Student: An arginine on one of the target's loops sits ringed by acidic side chains from an 84-residue minibinder. The target is a GAF domain-containing protein from Desulfuromonadales.

Target sequence: MTIADFSPHFARTLVATAKKQRLETAATEIAAFFAVTPHEVAFFQVDSRGRSAVFRWPPQAGSTMNIPLKSYGSSLVSATAREERGFINNAFVTTPHLHMFEHVLAEPQQRIPVQKIMSARVSVDGVLRGIIQVCRKGRNRDEAGADFSNDDLLHLEQIAEILARFDL

Starting binder: MKGEKEVDLDPEIEKKIREALEKAGLDPDSDIFDLYEVIEKVFHDNGIKAFFFDARRDDDLNIFKFEEPNDPYLTNVLVLRRKR

Tutor: That is target Arg51, which forms salt bridges with binder Asp31, Asp34 and Glu37. All the structures and binding effects we discuss are computed predictions, not laboratory measurements. Each change is made to the best binder so far, the working design.

Student: Quick check on F52N: gain, loss, or wash?

Tutor: A large predicted loss. Binder Phe52, in a loop, rests against target Pro68, and so does the asparagine, so the contacts don't explain the drop. The starting binder remains the working design.

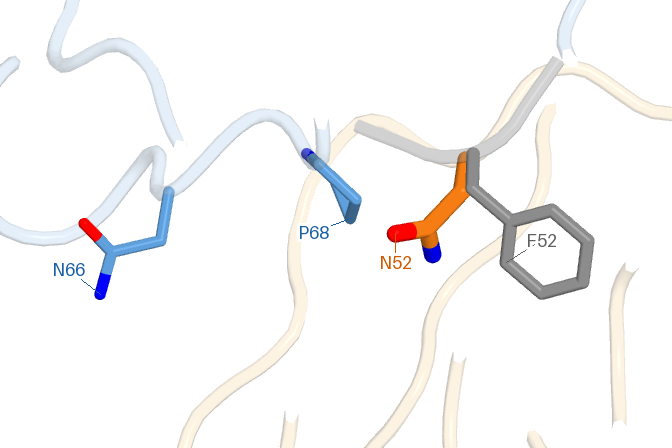
F52N near target Asn66 and Pro68, with the old side chain gray, the new one orange and target residues blue. Dashes in these pictures mark polar contacts in a single prediction; the description keeps to bonds found in a majority of the models.

Student: With F51R, what outcome would you anticipate?

Tutor: A predicted improvement, and it becomes the working design. In the binder's loop, Phe51 touches target Ser74, Ser75, Pro96, His97 and Leu98. Arginine keeps only His97 and Leu98, while binder Tyr36 gains a hydrogen bond to the target's Lys70 backbone. A polar tip may suit this partly polar patch better than a bare ring.

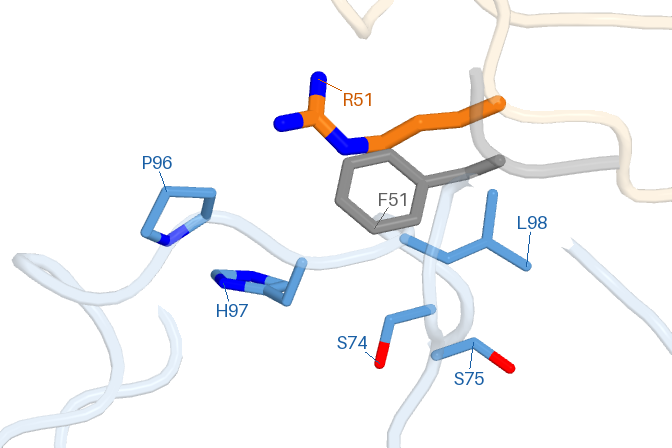
F51R beside target Ser74, Ser75, Pro96, His97 and Leu98.

Student: Is the variant with E40N and F53M worth pursuing?

Tutor: No, it is predicted to bind far worse. Binder Glu40, in helix 2, hydrogen-bonds to target Ser71 and the Tyr72 backbone. Binder Phe53, in strand 2, lies against target Met65, Leu98 and His103. The variant has no reliable placement on the target, and neither change can be blamed alone.

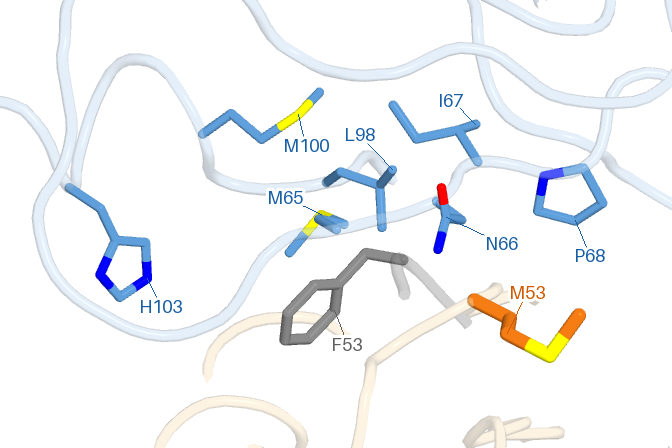
F53M among target Met65, Leu98, Met100 and His103.

Student: Suppose I'm considering ordering F52N, now on top of F51R. Better or worse?

Tutor: Worse; predicted binding drops sharply again. Binder Phe52 only grazes target Pro68 and Leu98, yet with asparagine no convincing complex emerges. Perhaps the ring supports the binder's own fold, which a small polar group would do poorly.

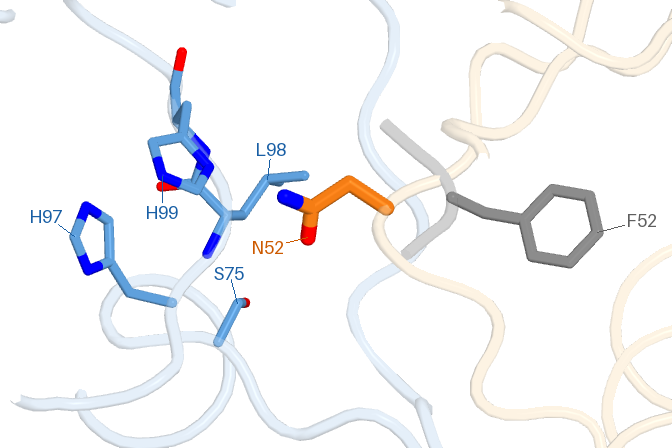
F52N overlaid on the earlier design's pose, near target Ser75, His97, Leu98 and His99.

Student: Does E67Q outperform the working design?

Tutor: No, it is predicted to underperform badly. Binder Glu67, in strand 3, hydrogen-bonds to the side chains of target His99 and His103. Glutamine loses those bonds, though it keeps the packing on target Leu98 and His99 and the bond to the His99 backbone. Binder Phe33 also loses its backbone hydrogen bond to target Arg51. The histidines probably prefer a charged acceptor to a neutral amide.

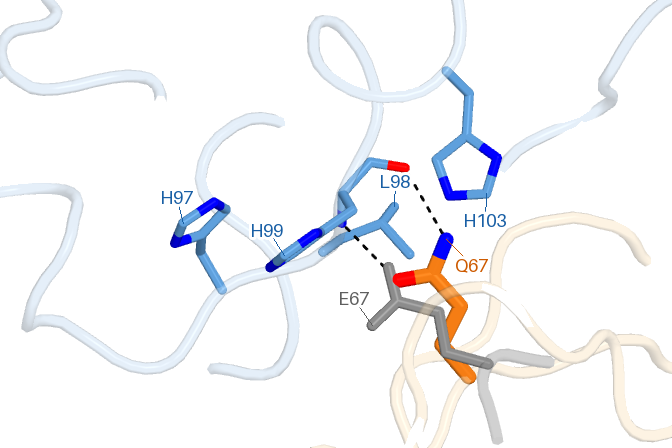
E67Q beside target Leu98, His99 and His103.

Student: D31E with D54T: gain, loss, or wash?

Tutor: A large computed loss. The binder's loop residue Asp31 pairs with target Arg49 and Arg51, and its Asp54, in strand 2, hydrogen-bonds to the target's Asn66 backbone. The variant's position is too uncertain to show new contacts. Lengthening one acid or removing the other could be responsible.

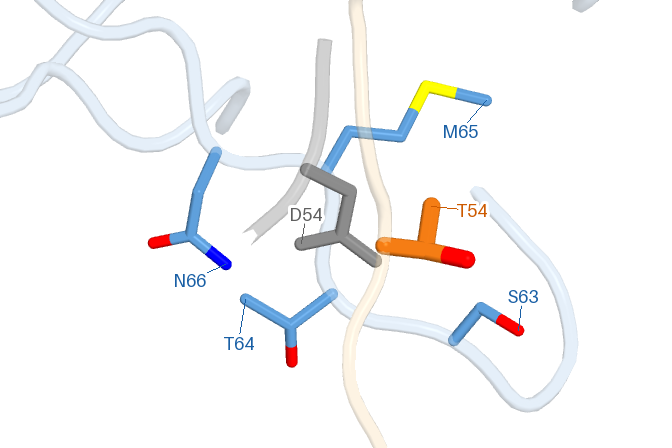
D54T alongside target Ser63, Thr64, Met65 and Asn66.

Student: What would you expect from Y36L with P72A?

Tutor: A steep decline in predicted binding. In binder helix 2, Leu36 still touches target Pro68 but lacks tyrosine's bond to the Lys70 backbone. In a binder loop, Ala72 still touches target His99 but loses proline's backbone bond to His103. Binder Glu37 also lets go of target Lys70, and binder Phe33 loses its bond to target Arg51. The effects of the two changes can't be separated.

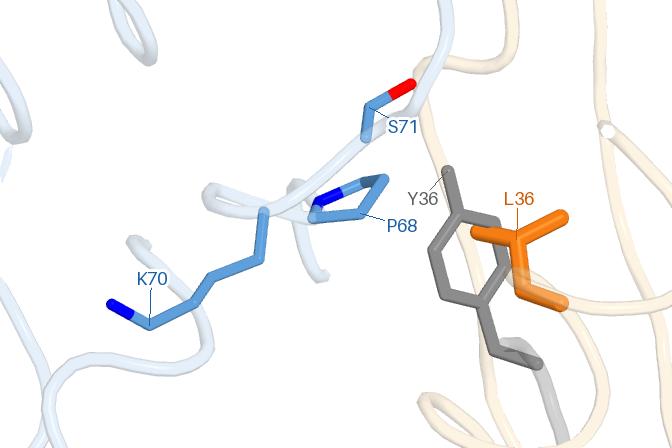
Y36L near target Pro68, Lys70 and Ser71.

Student: Is E67F worth pursuing?

Tutor: No, it is expected to bind far worse, with no dependable bound arrangement. Phenylalanine cannot reproduce binder Glu67's hydrogen bonds to target His99 and His103. Together with the glutamine result, this suggests the carboxylate matters.

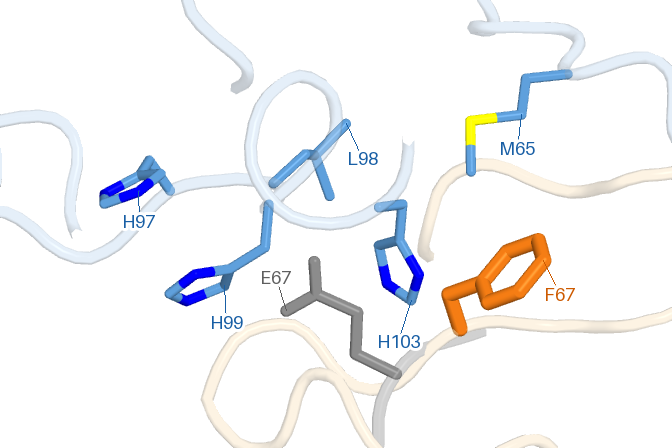
E67F among target Met65, Leu98, His99 and His103.

Student: If I order F33R with D54N, should it bind better or worse?

Tutor: Much worse, by prediction. Binder Phe33, in helix 2, nestles against target Arg51, Ser52 and Pro68, while binder Asp54 bonds to the target's Asn66 backbone. The variant can't be placed with confidence. Both changes make the binder more positive, which may suit this arginine-bearing site poorly, but neither is isolated here.

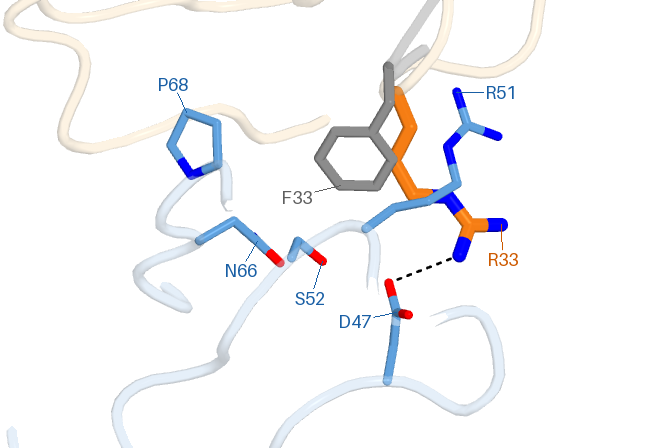
F33R near target Asp47, Arg51, Ser52 and Pro68.

Student: Does F33E beat the working design?

Tutor: No, its modelled binding falls far short, and no trustworthy complex appears. An acid beside target Arg51 might look attractive, but that arginine already has acidic partners. Glutamate probably cannot replace the ring's broad packing against it and target Pro68.

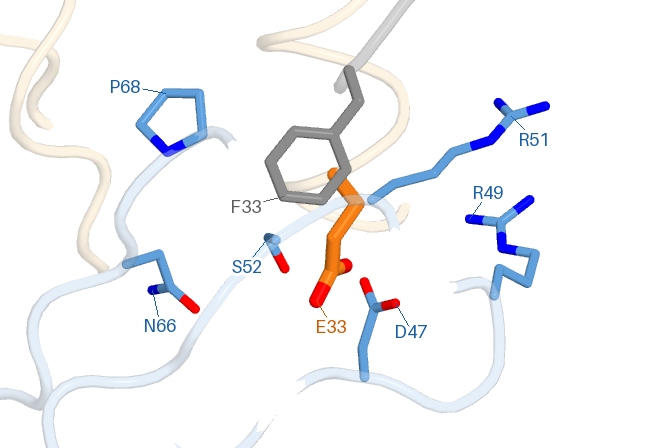
F33E near target Arg49, Arg51, Ser52 and Pro68.

Student: A quick check on E37Q: gain, loss, or wash?

Tutor: A heavy predicted loss. Binder Glu37, in helix 2, forms salt bridges with target Arg51 and Lys70, whereas glutamine makes no lasting contact. Hydrogen bonds from binder Phe33, Tyr36 and Glu40 disappear too, so the charge may help seat the whole helix.

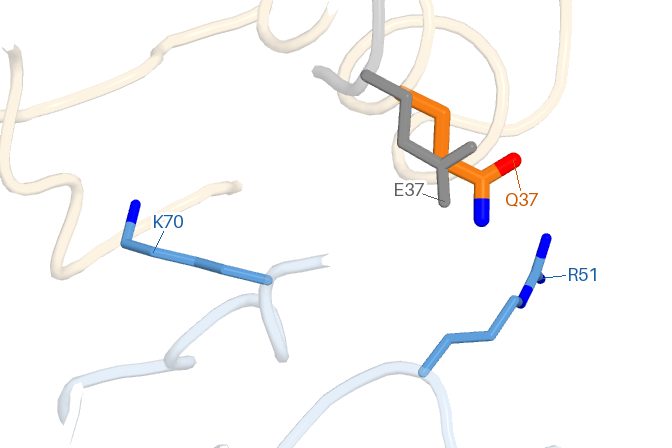
E37Q with target Arg51 and Lys70.

Student: What do you anticipate for Y73R?

Tutor: A large decline in computed binding. Binder Tyr73, in a loop, leans on target Glu102 and Arg111. With arginine, the binding geometry is uncertain, so lost ring packing or repulsion from Arg111 are only possible explanations.

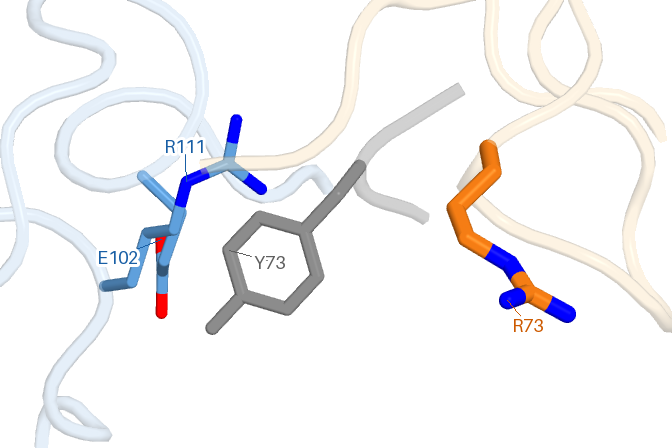
Y73R overlaid on the earlier design's pose, with target Glu102 and Arg111.

Student: Is E40L with K41L worth following up?

Tutor: No, predicted binding is far weaker. Both of these binder residues in helix 2 lie against target Tyr72, and the variant has no credible docking. Leucines might seem to suit an aromatic neighbor, but they cannot supply Glu40's hydrogen bonds to target Ser71 and the Tyr72 backbone. That may be the cost, though losing the lysine could also matter.

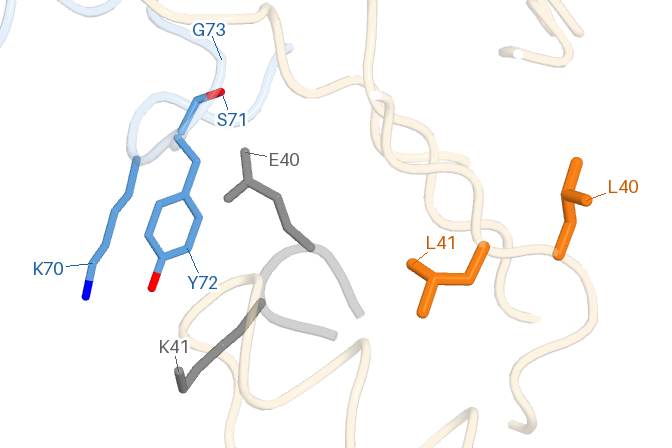
E40L and K41L overlaid on the earlier design's pose, beside target Lys70 through Gly73.

Student: Before I order E37Y, does it bind better or worse?

Tutor: Far worse in the prediction. Tyrosine touches and hydrogen-bonds to target Tyr72, but gives up the salt bridges to target Arg51 and Lys70. Binder Phe33's backbone bond goes as well. As with glutamine, the missing charge seems the likely problem.

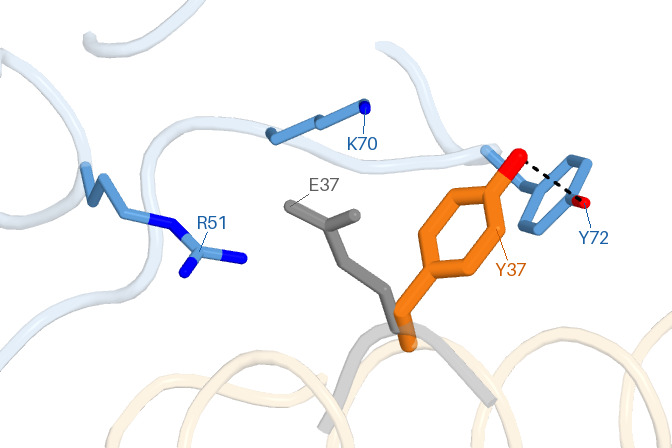
E37Y with target Arg51, Lys70 and Tyr72.

Student: Does R51Y in the binder outperform the working design?

Tutor: No, they are predicted to perform alike, so arginine stays. Tyrosine keeps the contacts with target His97 and Leu98, adds Gly73, Ser75 and Pro96, and hydrogen-bonds to the Pro96 backbone. Extra contacts evidently need not help. Positive charge seems unnecessary here, since what arginine and tyrosine share, and phenylalanine lacks, is a polar tip.

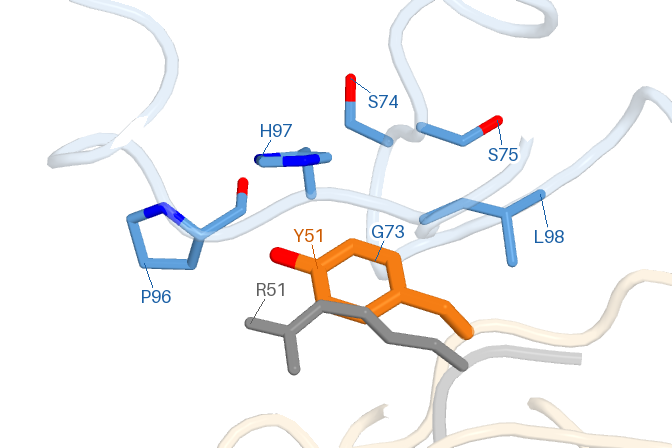
R51Y beside target Gly73, Ser75, Pro96, His97 and Leu98.

Student: Y36H with F43L: gain, loss, or wash?

Tutor: A predicted gain, and both helix 2 changes join F51R in the working design. Binder His36 keeps tyrosine's contact with target Pro68 and its bond to the Lys70 backbone. Binder position 43 has no consistent target contact before or after. Elsewhere, binder Met1 reaches target Ala61, binder Lys2 engages target Met65 and the His99 backbone, and binder Tyr73 leaves target Glu102. The local contacts don't explain the gain, and neither change earns sole credit.

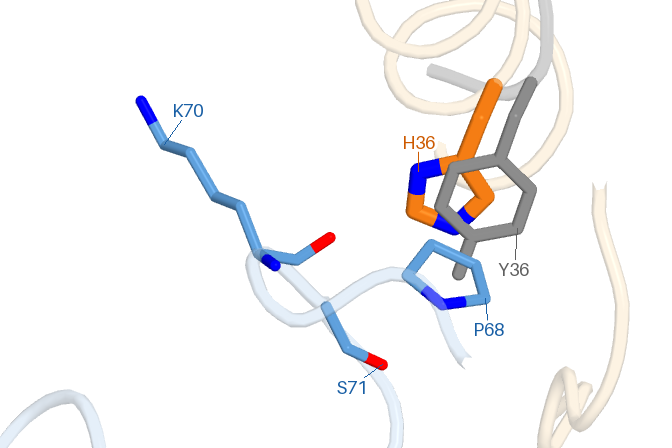
Y36H near target Pro68, Lys70 and Ser71.

Student: What would you expect from F33L with E67Q?

Tutor: A large predicted decline. Binder Leu33 keeps phenylalanine's contacts, but binder Gln67 loses its hold on target His99 and touches only Leu98. The new contacts from binder Met1 and Lys2 vanish, although binder Arg51 and Pro69 pick up target Pro96. E67Q is harmful alone in an earlier design and may explain this, which leaves leucine's effect unknown.

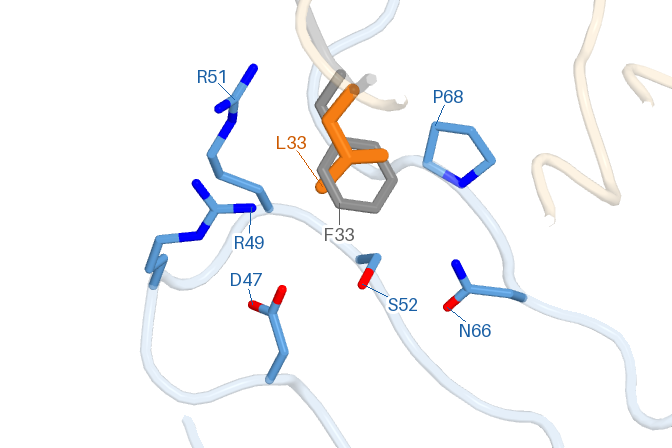
F33L near target Arg51, Ser52 and Pro68.

Student: Is E40D worth pursuing?

Tutor: Yes, it is predicted to bind better and becomes the working design. Binder Asp40 still lies against target Ser71 and Tyr72 and bonds to the Tyr72 backbone, but drops glutamate's bonds to Ser71 and the Gly73 backbone. Binder Arg51 now touches target Gly73, while binder His36 loses its bond to target Lys70. The shorter acid may let this target loop fit more closely, though the contacts alone don't establish that.

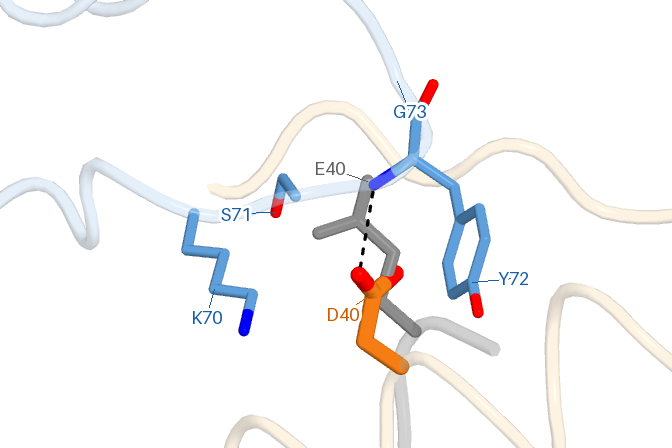
E40D beside target Lys70, Ser71, Tyr72 and Gly73.

Student: Which design comes out best overall?

Tutor: The one carrying Y36H, E40D, F43L and F51R. It is predicted to bind far better than the start, and its interface is modelled with confidence.

Final binder: MKGEKEVDLDPEIEKKIREALEKAGLDPDSDIFDLHEVIDKVLHDNGIKARFFDARRDDDLNIFKFEEPNDPYLTNVLVLRRKR

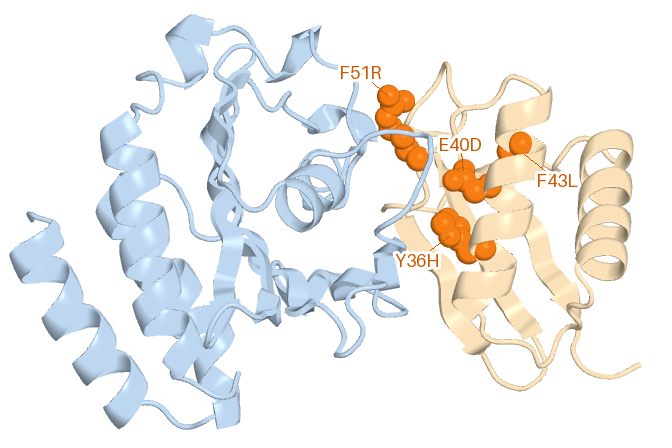
The final complex, with the target pale blue, the binder pale orange and side chains that differ from the start as orange spheres.

Student: So what does this target want from a binder?

Tutor: The predictions favor acids at binder positions 31, 34 and 37 around target Arg51, and at position 67 against target His99. The evidence is clearest for Glu37 and Glu67, where even glutamine is very costly. At binder position 40, facing target Ser71 and Tyr72, they prefer aspartate to glutamate.

They also favor keeping the binder's rings: Phe33 against target Arg51 and Pro68, Phe52 near target Pro68, and Tyr73 by target Arg111. Binder Phe53 covers target Met65 and Leu98, and binder Asp54 and Ala55 hydrogen-bond to the target strand at Asn66, though none of these is tested alone. Binder position 51 does best with a large, polar-tipped side chain such as arginine or tyrosine, while His36 and Leu43 are supported only as a pair.

The predictions argue against neutralizing the key acids, putting polar or charged residues in place of the rings at binder positions 33, 52 and 73, and judging a change simply by the contacts it adds.